# Point mutations in a nanobody against a cyclophilin TM1367-like domain

The target was a cyclophilin TM1367-like domain-containing protein.

Target sequence: MVKKIKIITKATGAVEAEITWEKNPKTAEAVWRALPIEAHAATWGDEIYFPIPVKVGEENPQETVELGDLGYWPPGNSFCIFFGPTPVSRGDEIRPASPVNVFGKVVGDPRVFKKVKDGDLVRIERAE

Starting nanobody (VHH), numbered sequentially along the chain: QVQLVESGGGLVQAGGSLRLSCAASGRLFRYFNMGWFRQAPGKEREFVAAIRYDDGSTYYADSVKGRFTISRDNAKNTVYLQMNSLKPEDTAVYYCAASLGGKVGMRYASYIVYWGQGTQVTVSS

The predicted pose of the binder on its target:
Amino acid sequence: MVKKIKIITKATGAVEAEITWEKNPKTAEAVWRALPIEAHAATWGDEIYFPIPVKVGEENPQETVELGDLGYWPPGNSFCIFFGPTPVSRGDEIRPASPVNVFGKVVGDPRVFKKVKDGDLVRIERAE
Amino acid sequence: QVQLVESGGGLVQAGGSLRLSCAASGRLFRYFNMGWFRQAPGKEREFVAAIRYDDGSTYYADSVKGRFTISRDNAKNTVYLQMNSLKPEDTAVYYCAASLGGKVGMRYASYIVYWGQGTQVTVSS
């Protein structure tokens, strides 16, 4: 099951993304039910993250992710958007601080999120 | 995955000094921004100071600026808070904190990922 969302910031405008239930269905369901979400982005290398009102544990977590992945990071109860290497990445890999539950992906070029500055407002909405 | 243990708290007279230490375990310490929060009785936990992992930049709450100094020693996996010119208003439990991200990730408790257990600081008049 795949459902569309919009990720909206001043710097990027509305960016289309998808929530997918395949890898982490409990995480995907919890995030979907929590929408809409509004928070202030924290930057960490080519990642932004922000806490959300979702409390799930590790489900099927990954130590590395792919460009444009949306991940849930249990230690911070956080929605993460990955658009390149992080401070702990080796080479070109994309590595969270600790394993994340991948629950979606950005549609199109996720590197637009490089424009997002620390403290910028991020809004996540259902697109349906 | 990261454990934080504070030490150095205690009772001190107003105008005095204390140095808090935070020992961190875990091999990713050098990639975390580190900071201190405090909580007085009946109040919410508030930001005190932070130091960035990458360039060592420091940030302070207005109430402690000029009196408190945060530092880190990556070789010892330790963060310090030197507290000078202490006031009774500084009385609180002081918590070591670790976060990711920039200024937002260091200043707000909801963005802190790992907390220490806290150490009591009591400043008598």

All structures and effects on binding were computed rather than measured.

## Round 1: Ala109 to Leu

Ala109, in the nanobody's CDR3, had no stable contact with the target. Its mutation to Leu was predicted to leave binding about the same, and the starting design remained the running best. Although some contacts shifted elsewhere, the longer side chain did not engage the target either.

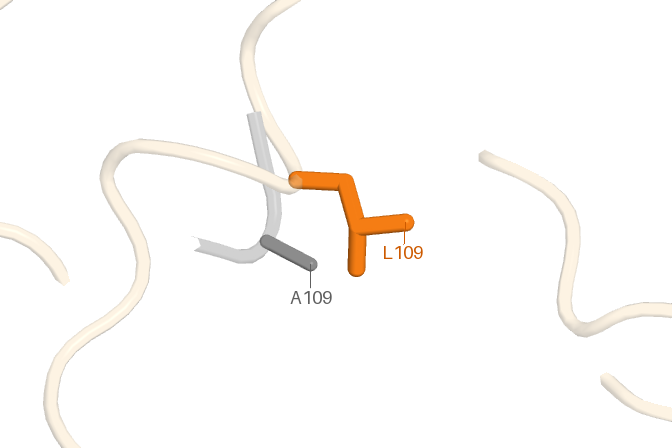
Ala109 to Leu, with the old side chain in gray and the new one in orange; target residues, blue in close-ups, are too distant to appear here. Only one of the repeated predictions is pictured each time, with dashes for its possible hydrogen bonds; the text goes by what most predictions agree on, which may be fewer bonds.

## Round 2: Val113 to Phe

Val113 of CDR3 rested against target Trp73 and Pro75. The Phe variant was predicted to bind about equally well and was not kept. Phe met the same residues, suggesting that extra hydrophobic bulk added little at this patch.

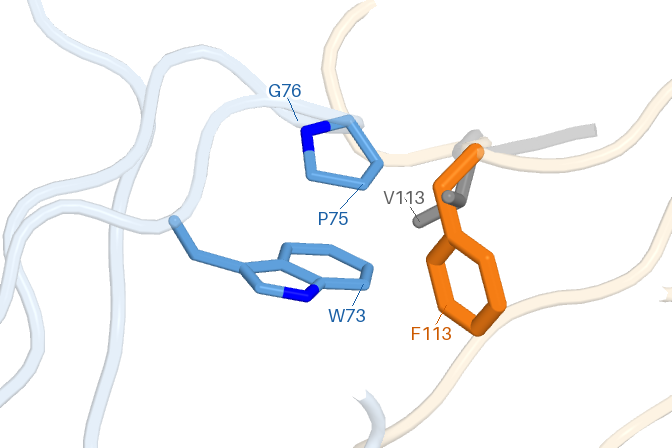
Val113 to Phe, with target Trp73, Pro75 and Gly76.

## Round 3: Tyr31 to Trp

In CDR1, Tyr31 lay against target Pro87 and Val88. Exchanging it for Trp made no appreciable difference to predicted binding, so Tyr stayed. The indole covered the same loop residues, which apparently accepted either aromatic ring.

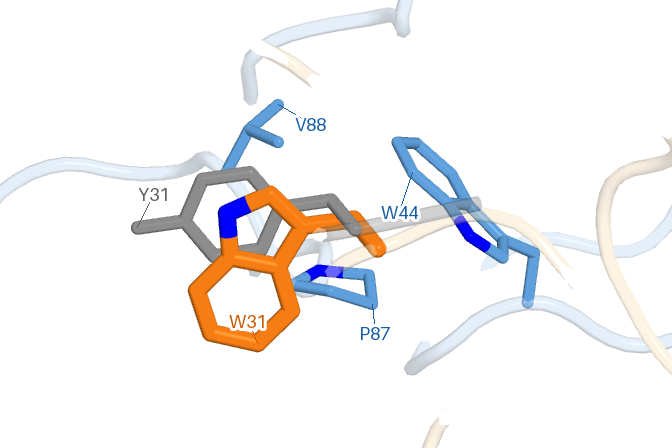
Tyr31 to Trp, with target Trp44, Pro87 and Val88.

## Round 4: Tyr114 to Asn

Tyr114 of CDR3 only grazed target Pro75. Mutation to Asn was predicted to be roughly neutral and was not adopted. Asn made no lasting contact, and nanobody Val113 lost touch with target Pro75. The Tyr ring seemed to contribute little in this design.

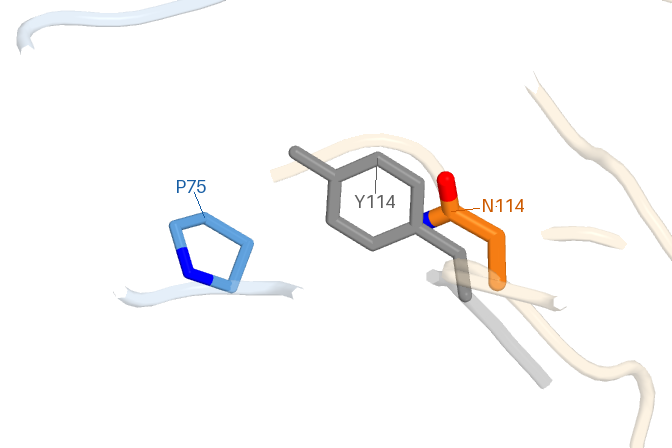
Tyr114 to Asn, with target Pro75.

## Round 5: Asn33 to Ser

Asn33 of CDR1 formed no persistent contact with the target. With Ser in its place, the nanobody was predicted to bind better and became the running best. Ser33 did not engage the target either, but target Trp44 gained a hydrogen bond from the backbone of nanobody Tyr31 and a contact with nanobody Tyr53. The smaller residue may have helped the neighboring loops settle. However, both contacts had also appeared in round 1 without benefit, so they did not fully explain the gain.

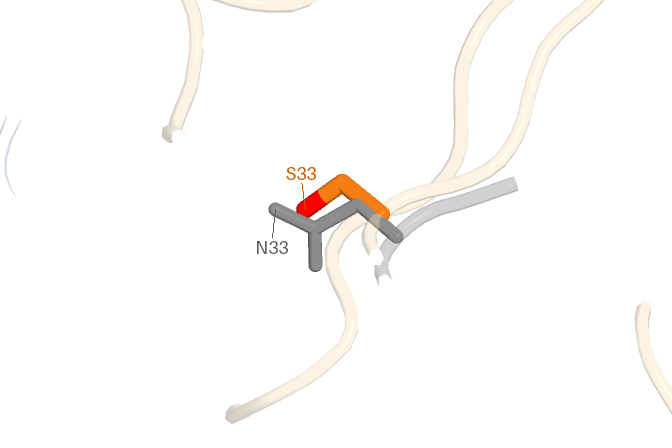
Asn33 to Ser, with no target residue near enough to be shown.

## Round 6: Gly101 to His

Gly101 of CDR3 hydrogen-bonded through its backbone to target Tyr49. Introducing His was predicted to impair binding, and Gly was retained. His kept that bond, touched target Ala42, Thr43, Tyr49 and Asp118, and hydrogen-bonded to Asp118 and the Thr43 backbone. The cost of fitting and burying a polar ring where there had been no side chain may have outweighed these additions.

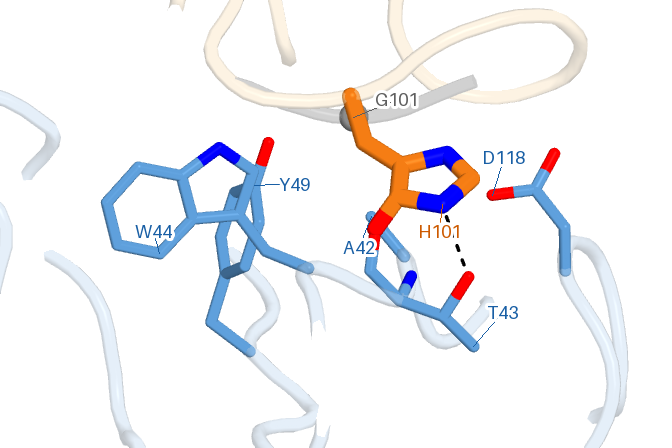
Gly101 to His, with target Ala42, Thr43, Trp44, Tyr49 and Asp118.

## Round 7: Val113 to Pro

Nanobody Val113, which contacted target Trp73 and Pro75, was changed to Pro. This mutation was predicted to improve binding greatly and joined Ser33 in the running best. Pro kept both partners, and nanobody Tyr114 now settled against target Pro75, while nanobody Val104 lost contact with target Gly119. Proline restricts the backbone and stacks well on aromatic rings, so it may have fixed this end of CDR3 in a shape that suited the patch.

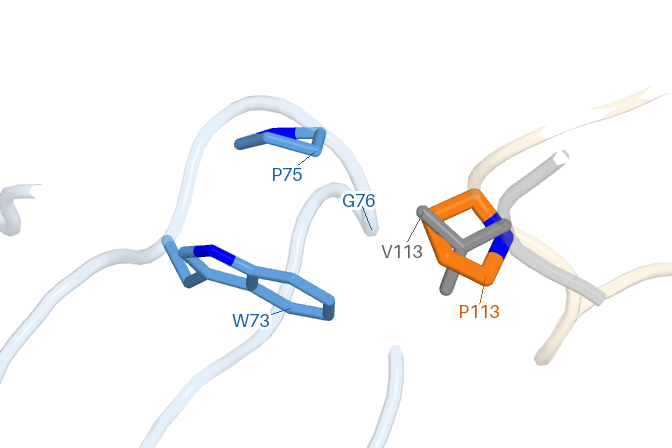
Val113 to Pro, with target Trp73, Pro75 and Gly76.

## Round 8: Pro113 to Ile

Ile replaced nanobody Pro113, which sat against target Trp73 and Pro75. The variant was predicted to bind far worse than the running best and was discarded. Ile reached both residues, but the contact between nanobody Tyr114 and target Pro75 disappeared. Hydrophobicity alone therefore seemed insufficient to replace the proline ring.

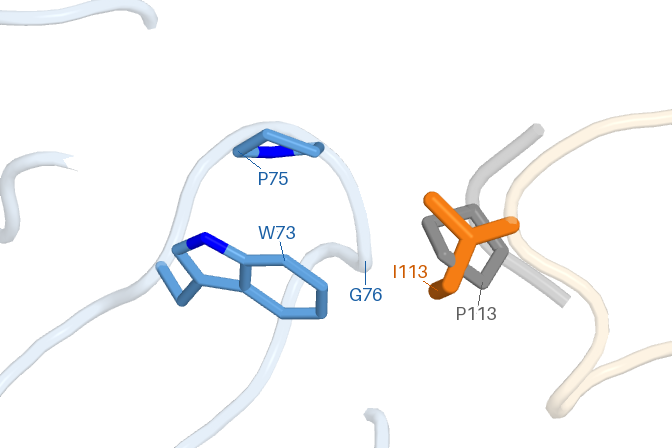
Pro113 to Ile, with target Trp73, Pro75 and Gly76.

## Round 9: Pro113 to Tyr

The same nanobody proline, beside target Trp73 and Pro75, was mutated to Tyr. Binding was predicted to be severely impaired, so Pro remained. Tyr contacted only target Trp73, and neither it nor nanobody Tyr114 held on to target Pro75. The aromatic side chain probably could not compensate for losing the backbone constraint.

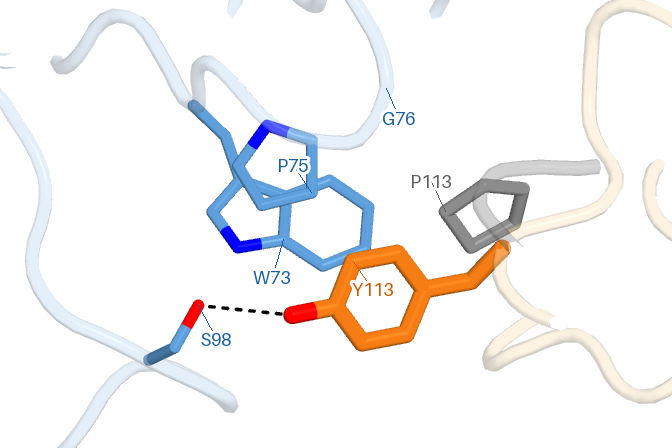
Pro113 to Tyr, with target Trp73, Pro75, Gly76 and Ser98.

## Round 10: Val104 to Ser

Val104 of CDR3 leaned on target Asp118 and formed a backbone hydrogen bond to it. The Ser variant was predicted to bind worse and was dropped. Ser preserved that bond, touched target Ala42, and added hydrogen bonds to target Asp118 and the Gly119 backbone. A hydroxyl must give up water to form such bonds, which may have made them worth less than the nonpolar bulk of Val.

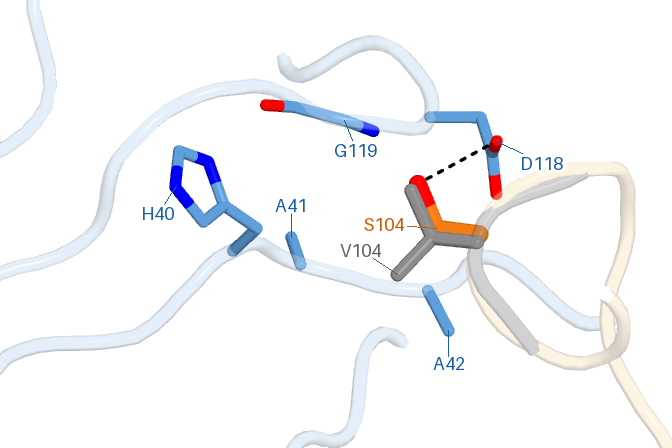
Val104 to Ser, with target His40, Ala41, Ala42, Asp118 and Gly119.

## Round 11: Tyr111 to Trp

Tyr111 of CDR3 hydrogen-bonded to the backbone of target His40 and nestled against target Ala42, Phe50 and Pro51. Trp at this position was predicted to impair binding strongly and was not carried forward. It touched the same residues, as well as target Tyr49, but lacked the hydrogen bond. The site probably favored the size and hydroxyl placement of Tyr over a broader ring.

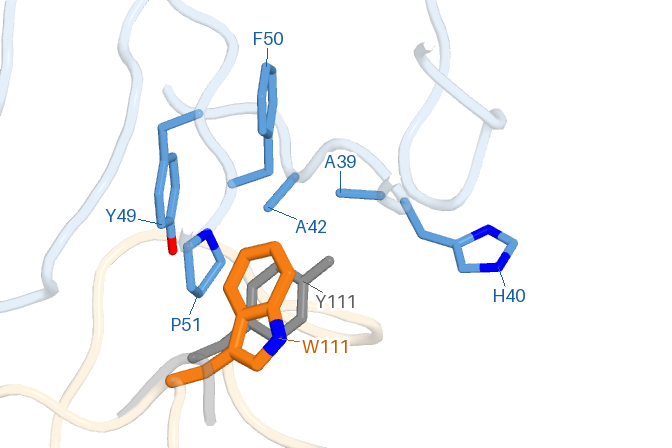
Tyr111 to Trp, with target Ala39, His40, Ala42, Tyr49, Phe50 and Pro51.

## Round 12: Gly101 to Trp

Nanobody Gly101, whose backbone bonded to target Tyr49, was changed to Trp. The resulting design was predicted to bind far worse, leaving the running best unchanged. The variant could not be placed reliably on the target, so its contacts were unknown. Together with the His result, this suggested that the position needed the small size or backbone freedom of glycine.

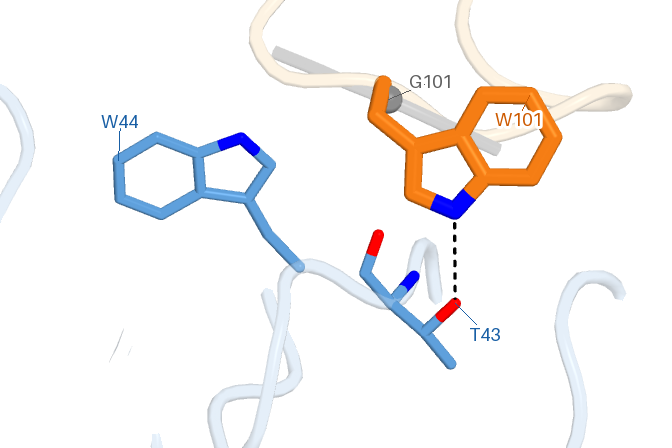
Gly101 to Trp, with target Thr43 and Trp44.

## Round 13: Tyr53 to Met

In CDR2, Tyr53 contacted target Trp44 and Pro87. Predicted binding was essentially unchanged with Met, and Tyr was kept. Met had no stable target contact, while nanobody Val104 gained one with target Ala42. The Tyr53 contacts thus appeared dispensable, or were offset by this small rearrangement.

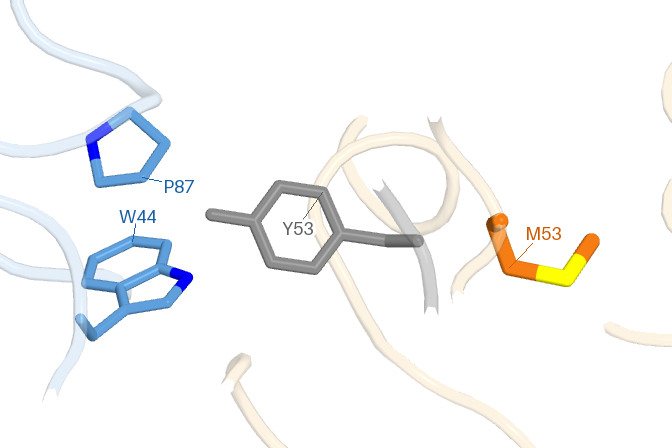
Tyr53 to Met, with target Trp44 and Pro87.

## Round 14: Leu100 to Phe

Leu100 of CDR3 was surrounded by target Trp44, Tyr49, Trp73 and Ala97. Enlarging it to Phe was predicted to make binding much worse, and the mutation was rejected. Phe gained a backbone hydrogen bond to target Trp44 and still touched Trp44, Trp73 and Ala97, but lost Tyr49. This largely aromatic pocket seemed to fit a branched aliphatic side chain better than a flat, rigid ring.

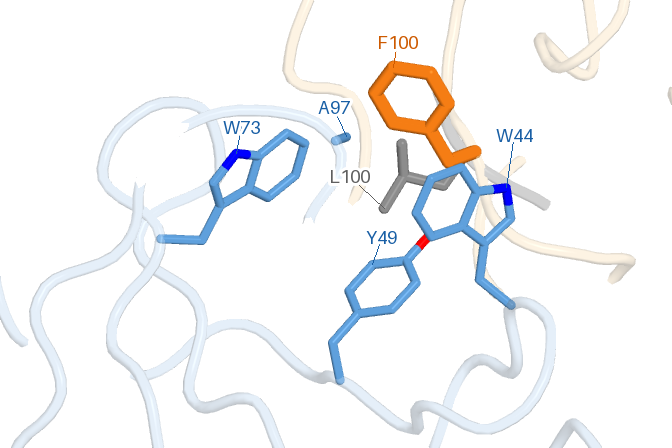
Leu100 to Phe, with target Trp44, Tyr49, Trp73 and Ala97.

## Round 15: Lys103 to Gly

Lys103 of CDR3 used its backbone to hydrogen-bond to target Asp118. The Gly variant was predicted to bind better and became the running best. Gly only brushed target Asp118, and nanobody Val104 shifted its packing from that residue to target Ala42. Lys had shown no salt bridge that could be lost, and the added flexibility may have let the loop sit more comfortably, although the contacts alone did not establish the cause.

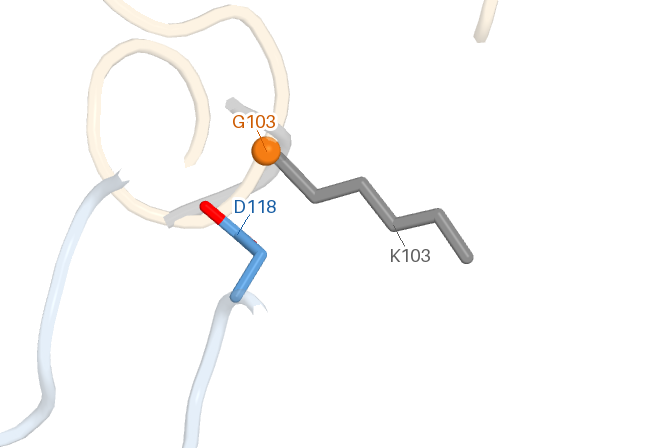
Lys103 to Gly, with target Asp118.

## Round 16: Tyr114 to Gln

Nanobody Tyr114 had rested on target Pro75 since round 7. Replacing it with Gln was predicted to impair binding, so Tyr was retained. Gln formed no persistent target contact. The contrast with the neutral Asn mutation in round 4 suggested that the ring mattered once nanobody Pro113 had brought it against the target, though the replacements and other positions also differed.

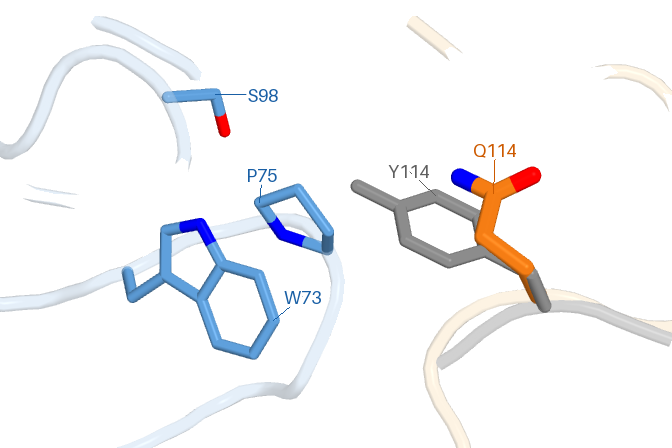
Tyr114 to Gln, with target Trp73, Pro75 and Ser98.

## Final design: Asn33 to Ser, Lys103 to Gly and Val113 to Pro

The best design overall carried these three mutations. It was predicted to bind far better than the starting nanobody, and its interface was modelled with confidence.

Final sequence: QVQLVESGGGLVQAGGSLRLSCAASGRLFRYFSMGWFRQAPGKEREFVAAIRYDDGSTYYADSVKGRFTISRDNAKNTVYLQMNSLKPEDTAVYYCAASLGGGVGMRYASYIPYWGQGTQVTVSS

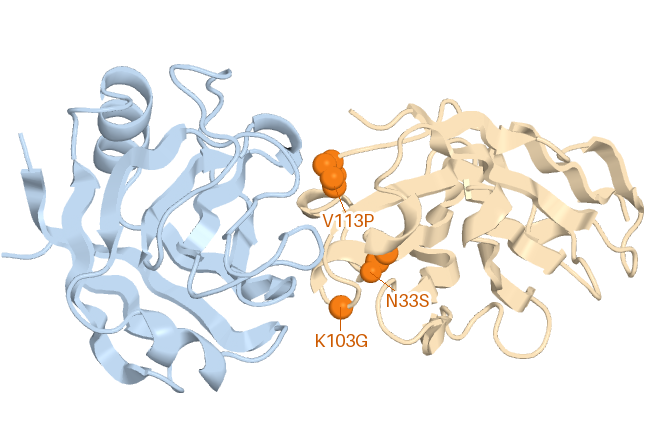
The final complex, with the target in pale blue, the nanobody in pale orange and the side chains that differ from the start as orange spheres.

The predictions favored an interface carried mainly by CDR3. They preferred a branched Leu100 among target Trp44, Tyr49, Trp73 and Ala97, and a Tyr111 able to bond to the target His40 backbone while covering target Ala42, Phe50 and Pro51. At target Trp73 and Pro75 they favored a rigid Pro113, the source of the largest gain, with an aromatic Tyr114 beside it. Elsewhere in the nanobody, they favored glycine at 101 and 103, a nonpolar Val104 near target Ala42 and Asp118, and a small Ser33 away from direct contact. Nanobody positions 31, 53 and 109 tolerated the replacements tried.

The predictions argued against bulky side chains at nanobody position 101, enlarging Leu100 or Tyr111, giving up Pro113, and trading Val104 or a well-seated Tyr114 for smaller polar residues. Additional contacts or hydrogen bonds did not by themselves improve predicted binding, and loop shape and close fit appeared to matter more.